Side-chain swaps in an antibody against a Weeksella protein

The target is the HTH cro/C1-type domain-containing protein from Weeksella: MKESDKAKRLILFLEEVRLKKNMSRYRLSKLTGLPESTIKRTLDFMNEPLLSNFLKIADALEVKVSAEVLNEASNK

The starting antibody Fv, with heavy (HC) and light (LC) chains each numbered sequentially: VH: DVQLQESGPSLVKPSQTLSLTCSVTGDSIALAPWSWIRKFPGNRLEYMGYVLIFFSSIYNPSLKSRISITRDTSKNQYYLDLNSVTTEDTATYYCANKRFYYWGQGTLVTVSA VL: DIVLTQSPATLSVTPGNSVSLSCRASQSIGEDLHWYQQKSHESPRLLIKYASTLVSGIPSRFRGRGRGTRFRLSINSVETEDFGMYFCQQTATKPPTFGGGTKLEIK

The two are predicted to dock like this:
């Protein structure tokens, strides 16, 4: 999977959460403090978004962002 | 370039299920929301619903008990099923994507006894 | 549902003149208003997104403006290929809804 496809899927997840919550892009702009134009460009994936903008939108949508190390060995 | 093509029967009898397929080329249906829209005689347009990737499809409440929109990402196709049709469901049906930037050519479905 | 009211229903114009089409929303939709053109026997074509952003490939004689509940689509120096139906659409609140359309026809 290309790196841009991974970013598109992450943005798509946020957009689908916004749709399920029936939250306007204007409301999201107010919650994040980002300009509405930035919300629109980000959620439409018009270009690769800044990570900080992604995280602000995730927070406003109550989406937890986490990371895990793959293939980490453990003694179980 | 992205292309969308609707396919299915042009005539459906009342009380039956209207079933349509949207075939997409030039883009993946797994990377964006995709939708069905219809245009009635008299030029009224109605959004029908989105198929979503991570969640259940979202439907226009006016259709909620009669509509199902599903997808098959391996075929890059998504589908419309509209149950219990009446003559008032006669319309041109469009598939569309990316917040309606790309539309199919449309297919006229007539509901008639 | 958010109701979009387009006016006039029909607008007759001589080619070369300029026109303005109106779309009014029943409640504020910010800038989440889009304009489409549909000619006979064709699919709708997106002209303007988010009230004022011209879509790539659309002639610069088309201009959108507005915010909140009142929006306009202007066509400077109408050309013969511009005749047809024009629809506004809101995407601020689900379900997305469309206006009833304005028919632009030759005078």
């Amino acid at each position: 999977m290309k790196e841009s496809d991974k970013a598109k899927r992450l943005i798509l997840f946020l957009e689908e959460v916004r749709l399920k919550k029936n939250m306007s892009r204007y409301r999201l702009s107010k919650l994040t403090g980002l300009p509405e134009s930035t919300i629109k460009r980000t959620l439409d994936f018009m270009n690769e978004p800044l990570l900080s903008n992604f995280l602000k939108i995730a927070d406003a949508l109550e989406v937890k962002v986490s990371a895990e190390v793959l293939n980490e060995a453990s003694n179980k | 370039d992205v292309q969308l093509q609707e396919s299915g029967p042009s005539l459906v009898k009342p009380s039956q299920t209207l079933s349509l397929t949207c075939s997409v080329t030039g883009d993946s249906i797994a990377l964006a929301p995709w939708s069905w829209i219809r245009k009635f005689p008299g030029n009224r347009l109605e959004y029908m619903g989105y198929v979503l990737i991570f969640f259940s499809s979202i439907y226009n409440p006016s259709l909620k008990s009669r509509i199902s929109i599903t997808r098959d990402t391996s075929k890059n196709q998504y589908y419309l099923d509209l149950n219990s049709v009446t003559t008032e469901d006669t319309a041109t049906y469009y598939c569309a994507n990316k917040r309606f930037y790309y539309w199919g050519q449309g297919t006229l479905v007539t509901v008639s006894a | 549902d958010i109701v979009l009211t387009q006016s006039p229903a029909t607008l007759s114009v001589t080619p070369g003149n300029s026109v303005s089409l109106s779309c009014r929303a029943s409640q504020s939709i910010g800038e989440d208003l889009h304009w489409y053109q549909q000619k006979s026997h064709e699919s709708p074509r997106l002209l303007i997104k988010y009230a004022s952003t011209l879509v790539s490939g659309i002639p610069s004689r088309f201009r959108g403006r507005g915010r909140g509940t009142r929006f306009r689509l202007s066509i400077n120096s109408v050309e013969t290929e511009d005749f047809g139906m024009y629809f506004c659409q809101q995407t601020a609140t689900k379900p997305p809804t469309f206006g009833g359309g304005t028919k632009l026809e030759i005078k």

Every structure and binding outcome here comes from prediction, not measurement.

What happens to binding with HC leucine 52 to lysine, HC phenylalanine 55 to alanine and LC aspartate 32 to alanine? The originals respectively touch target Glu16, cover Phe13, Glu16, Val17 and Lys20, and pair with Lys40.

Result: Predicted binding gets much weaker. No reliable pose emerges, but losing the ring's broad contact plausibly contributes.

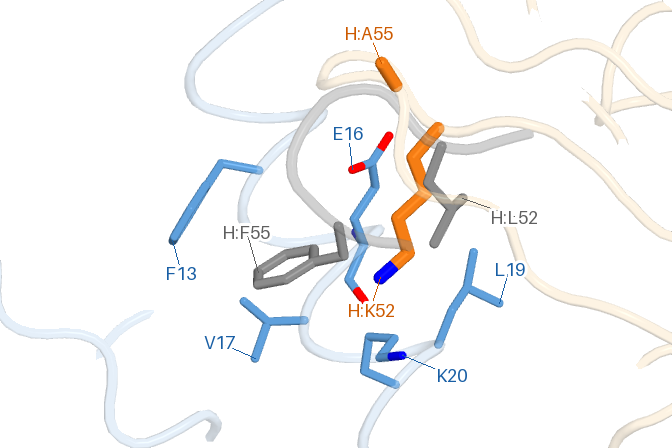
HC phenylalanine 55 to alanine and leucine 52 to lysine, overlaid on the earlier pose near target Phe13 and Glu16, with old side chains gray, new ones orange and target residues blue. In every panel, a dashed line is a polar contact in that particular model; a bond that most other predictions lack is treated as absent in the text.

If you try HC leucine 52 to tyrosine, phenylalanine 54 to tryptophan and arginine 99 to glutamine, plus LC glutamate 31 to aspartate, what do you anticipate? The first two meet the target helix around Glu16; the arginine pairs with Glu15 and Asp44, the glutamate with Lys40.

Result: A steep predicted decline, with no trustworthy pose. The larger rings may crowd the helix.

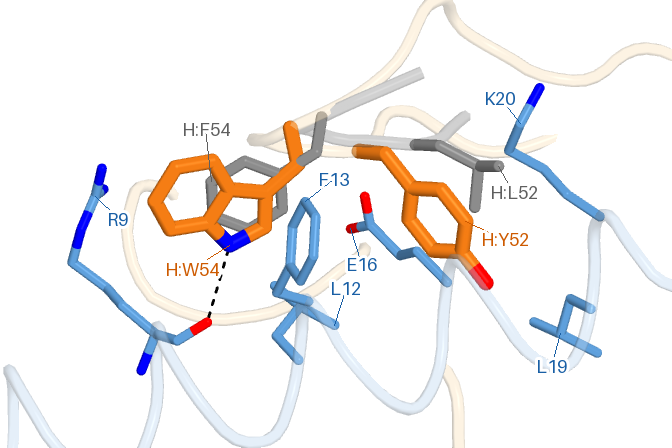
HC phenylalanine 54 to tryptophan and leucine 52 to tyrosine, near target Phe13 and Glu16.

After HC leucine 31 to threonine, isoleucine 53 to glutamate and isoleucine 58 to threonine, how well does the mutant bind? The originals lie against target Asp5 and Arg9, Leu12, and Leu19 and Lys20, respectively.

Result: It is expected to bind far less well. Its placement is uncertain, but polar replacements may suit these greasy contacts poorly.

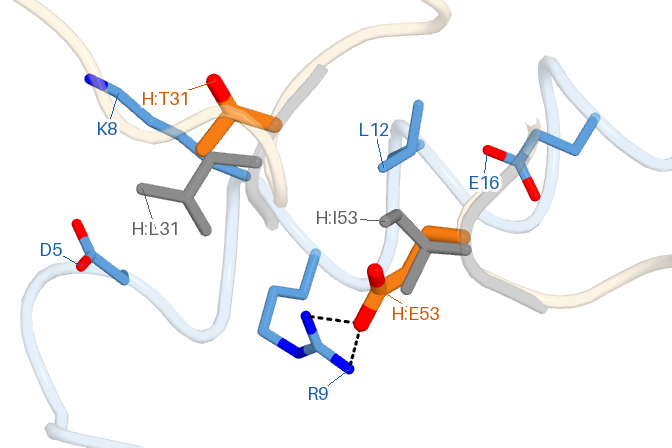
HC isoleucine 53 to glutamate and leucine 31 to threonine, near target Arg9 and Leu12.

What happens with HC isoleucine 58 to proline, plus LC aspartate 32 to serine, tyrosine 50 to asparagine and threonine 93 to valine? The tyrosine hydrogen-bonds to target Arg25 and Asp44; the others meet Leu19, Lys40 and, faintly, Asn22.

Result: Computed binding gets much weaker, leaving no dependable pose. Lost polar bonds or a backbone strained by proline could be responsible.

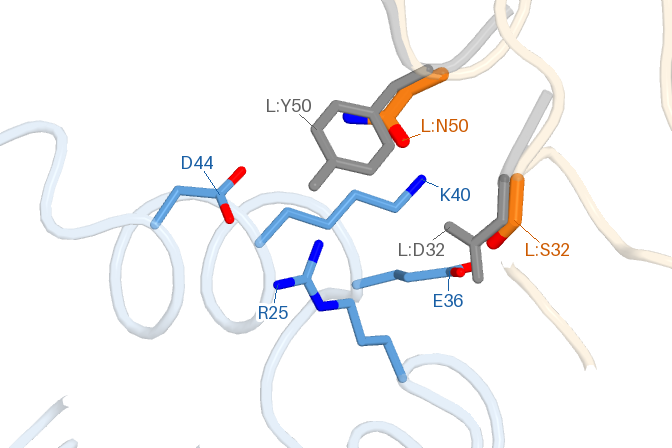
LC tyrosine 50 to asparagine and aspartate 32 to serine, overlaid on the earlier pose near target Arg25 and Lys40.

What would you anticipate from HC alanine 32 to leucine, HC phenylalanine 54 to arginine and LC lysine 94 to glutamate? The alanine grazes target Leu12, the ring covers Arg9, Leu12, Phe13 and Glu16, and the lysine hydrogen-bonds to Leu19's backbone.

Result: A large predicted decline. The pose is unresolved, though arginine might be repelled by target Arg9.

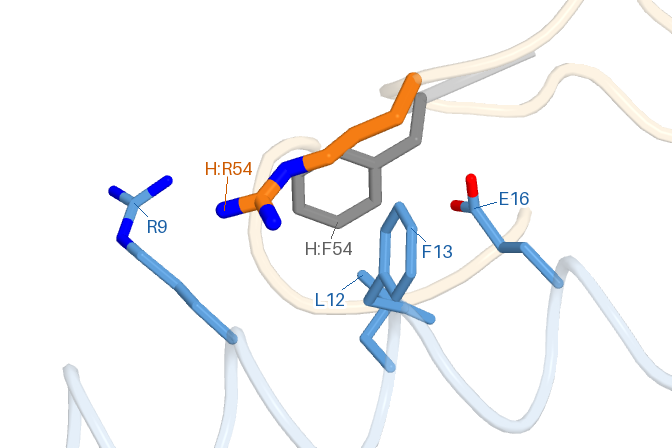
HC phenylalanine 54 to arginine, near target Arg9, Leu12 and Phe13.

How well does the antibody bind after HC isoleucine 53 to threonine, serine 56 to aspartate and isoleucine 58 to tryptophan, plus LC aspartate 32 to lysine? The isoleucines cover target Leu12 and Leu19, the serine brushes Lys20, and the aspartate pairs with Lys40.

Result: Much less well, by prediction, and without a settled pose. Placing a positive charge beside target Lys40 may contribute.

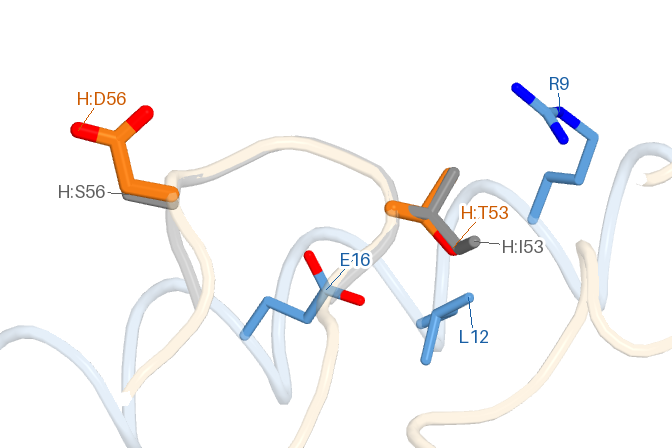
HC isoleucine 53 to threonine and serine 56 to aspartate, with target Leu12 and Glu16.

What happens with HC serine 56 to aspartate and lysine 98 to histidine, plus LC glycine 30 to glutamine and alanine 92 to tyrosine? The serine and alanine skim target Lys20 and Ser24; the others make no lasting contact.

Result: Predicted binding improves greatly, and all four swaps enter the running best. LC Gln30 rests against target Tyr26 and LC Tyr92 against Ser24, while LC Asp32 gains a salt bridge to Arg25. The new HC residues make little contact, so the gain may come from the light chain filling unused space.

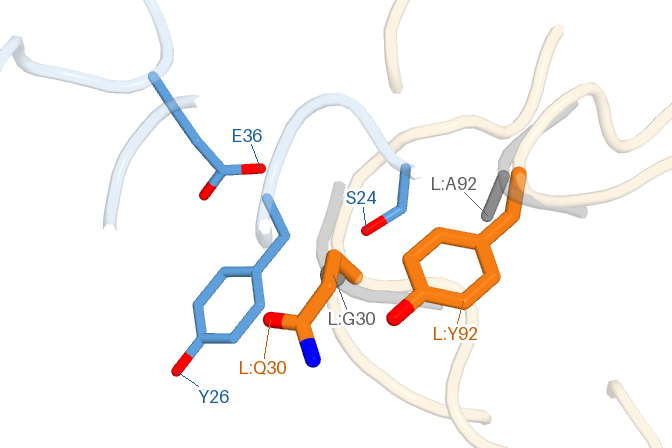
LC alanine 92 to tyrosine and glycine 30 to glutamine, near target Ser24 and Tyr26.

What do you anticipate from HC leucine 31 to isoleucine and histidine 98 to tyrosine, plus LC glutamate 31 to lysine and tyrosine 50 to glutamine? The HC pair touches target Arg9 and, lightly, Leu12; the glutamate pairs with Lys40, and the tyrosine bonds to Arg25 and Asp44.

Result: A predicted decline, with a shifted pose. HC Tyr98 bonds to target Glu15 and Arg25, and LC Lys31 meets Tyr26, apparently too little to replace the lost salt bridge and hydrogen bonds.

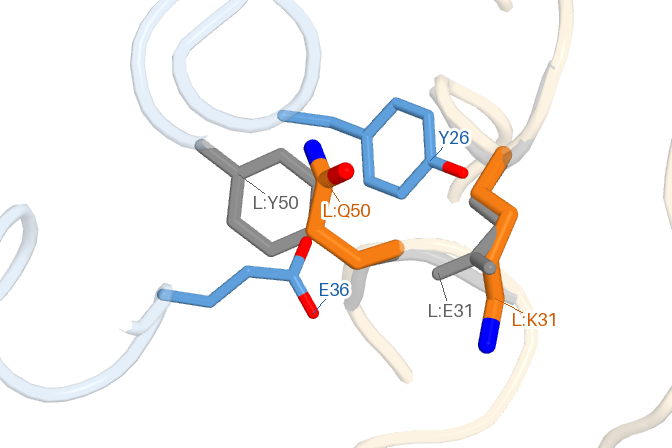
LC tyrosine 50 to glutamine and glutamate 31 to lysine, near target Tyr26 and Glu36, with the old binder overlaid on the new pose.

After HC proline 33 to serine, tyrosine 50 to leucine, leucine 52 to phenylalanine and arginine 99 to isoleucine, how well does the mutant bind? The first three cover target Leu12, Glu16 and Leu19; the arginine pairs with Asp44.

Result: About as well, by prediction, so the running best stays. HC Ser33 bonds to target Glu16 and HC Phe52 spans Glu16, Leu19 and Lys20, perhaps offsetting the lost salt bridge and reduced packing nearby.

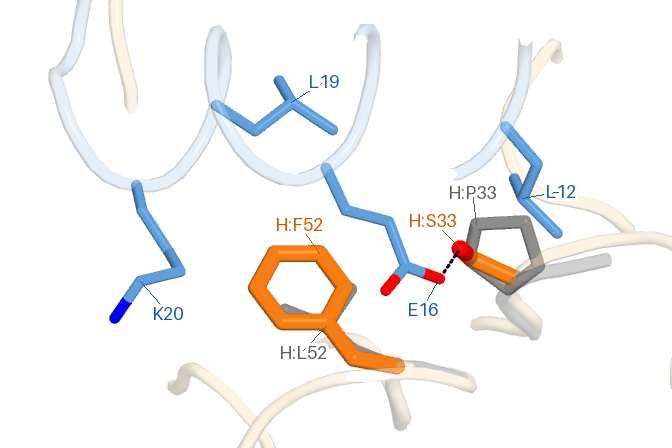
HC leucine 52 to phenylalanine and proline 33 to serine, near target Glu16 and Leu19.

What happens with HC phenylalanine 55 to tyrosine, plus LC glutamine 30 to glutamate, glutamate 31 to glutamine and tyrosine 92 to histidine? These respectively contact the target helix around Val17, then Tyr26, Lys40 and Ser24.

Result: Modelled binding gets much weaker. HC Tyr55 keeps the helix contacts, suggesting a light-chain problem: the three old contacts fade, and LC Glu30 sits near the similarly charged target Glu36.

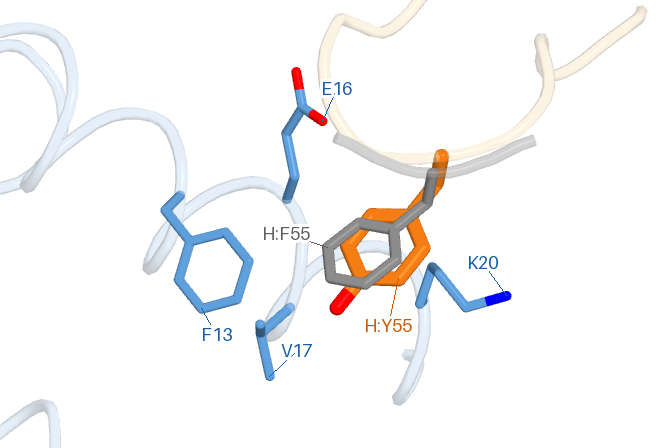
HC phenylalanine 55 to tyrosine, near target Phe13, Val17 and Lys20.

What would you anticipate from HC leucine 31 to valine, HC isoleucine 53 to valine and LC lysine 94 to glutamine? The first two touch target Arg9 and Leu12; the lysine bonds to Leu19, Lys20 and Asn22.

Result: A predicted improvement, and all three swaps join the running best. HC Val53 retains target Leu12, LC Gln94 retains Leu19 and Asn22, and HC Val31 only grazes Leu12. HC Leu52 and Asp56 gain contacts with target Lys20, but hydrogen bonds disappear elsewhere, so the contacts offer no clear explanation.

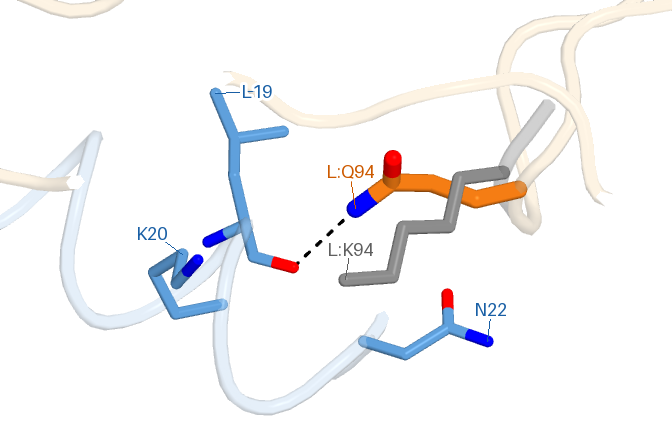
LC lysine 94 to glutamine, near target Leu19, Lys20 and Asn22.

How well does the antibody bind after HC alanine 30 to glutamate, valine 53 to asparagine and phenylalanine 54 to leucine, plus LC glutamine 30 to valine? The alanine brushes target Arg9, the next two cover Arg9, Leu12 and Phe13, and the glutamine meets Tyr26.

Result: It is expected to bind far less well. LC Val30 still meets target Tyr26 and HC Asn53 adds a bond to Glu16, but HC positions 53 and 54 release Leu12 and Arg9, a plausible cost.

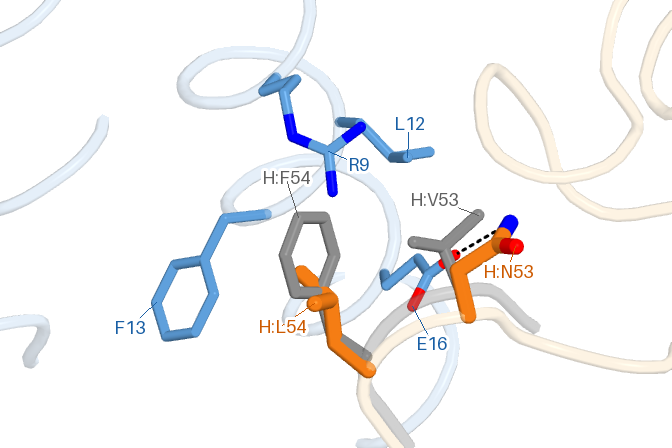
HC phenylalanine 54 to leucine and valine 53 to asparagine, near target Leu12 and Phe13.

What happens with HC proline 33 to arginine and leucine 52 to aspartate, plus LC glutamine 30 to glycine and tyrosine 50 to glutamate? The HC pair covers target Leu12, Glu16 and Lys20; the LC pair contacts Tyr26, Arg25, Lys40 and Asp44.

Result: Predicted binding gets much weaker, with no credible pose. The new acids may repel target Glu16 and Asp44.

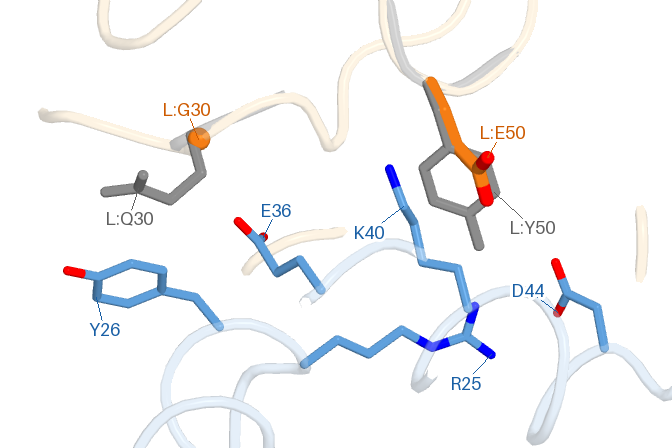
LC tyrosine 50 to glutamate and glutamine 30 to glycine, overlaid on the earlier pose near target Tyr26 and Asp44.

What do you anticipate from HC valine 31 to serine, HC phenylalanine 55 to leucine and LC tyrosine 92 to phenylalanine? They respectively skim target Leu12, cover the helix around Val17 and touch Ser24.

Result: Essentially no predicted change, so the running best stays. HC Leu55 loses target Phe13 but keeps Glu16, Val17 and Lys20, while LC Phe92 reaches both Ser24 and Tyr26. Enough packing seems to survive.

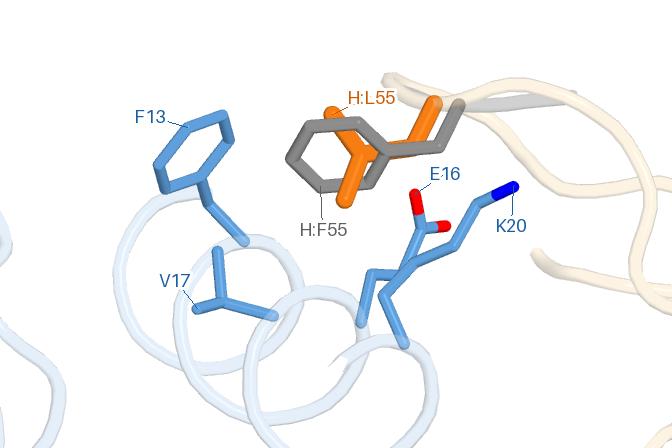
HC phenylalanine 55 to leucine, near target Phe13, Val17 and Lys20.

After HC phenylalanine 54 to leucine, HC arginine 99 to isoleucine and LC glutamine 30 to leucine, how well does the mutant bind? The ring covers target Arg9, Leu12 and Phe13, the arginine holds Leu43 and Asp44, and the glutamine meets Tyr26.

Result: Far less well, by prediction. HC Leu54 keeps the ring's partners, so losing the hold on target Tyr26, Leu43 and Asp44 may matter, though no swap is tested alone.

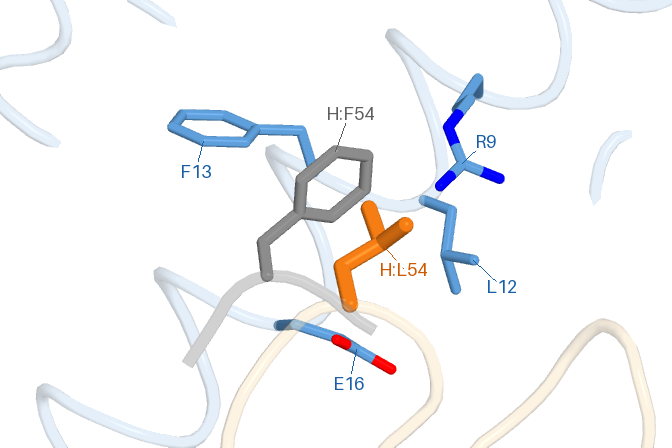
HC phenylalanine 54 to leucine, near target Arg9, Leu12 and Phe13.

The best design overall, predicted to bind far better than the start, carries HC Val31, Val53, Asp56 and His98 with LC Gln30, Tyr92 and Gln94: VH: DVQLQESGPSLVKPSQTLSLTCSVTGDSIAVAPWSWIRKFPGNRLEYMGYVLVFFDSIYNPSLKSRISITRDTSKNQYYLDLNSVTTEDTATYYCANHRFYYWGQGTLVTVSA VL: DIVLTQSPATLSVTPGNSVSLSCRASQSIQEDLHWYQQKSHESPRLLIKYASTLVSGIPSRFRGRGRGTRFRLSINSVETEDFGMYFCQQTYTQPPTFGGGTKLEIK

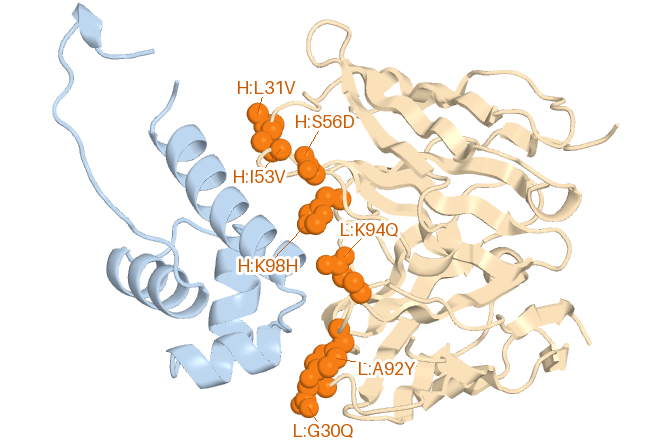
The final complex, with the target pale blue, the binder pale orange and side chains that differ from the start as orange spheres.

The predictions favor hydrophobic side chains at HC 52 to 55 and 58, against the target helix from Arg9 to Lys20. Every mutant replacing HC Phe54 fares much worse, whereas HC Phe52 and HC Leu55 each appear tolerable. They also favor LC Tyr50 bonding to target Arg25 and Asp44, LC Gln30 against Tyr26, tyrosine or phenylalanine at LC 92 against Ser24, and LC Gln94 bonding to Leu19's backbone.

Because swaps come in groups, these preferences remain inferences. The predictions argue against stripping the helix contacts, putting charges into that hydrophobic patch, or adding like charges beside target Glu36, Lys40 and Asp44.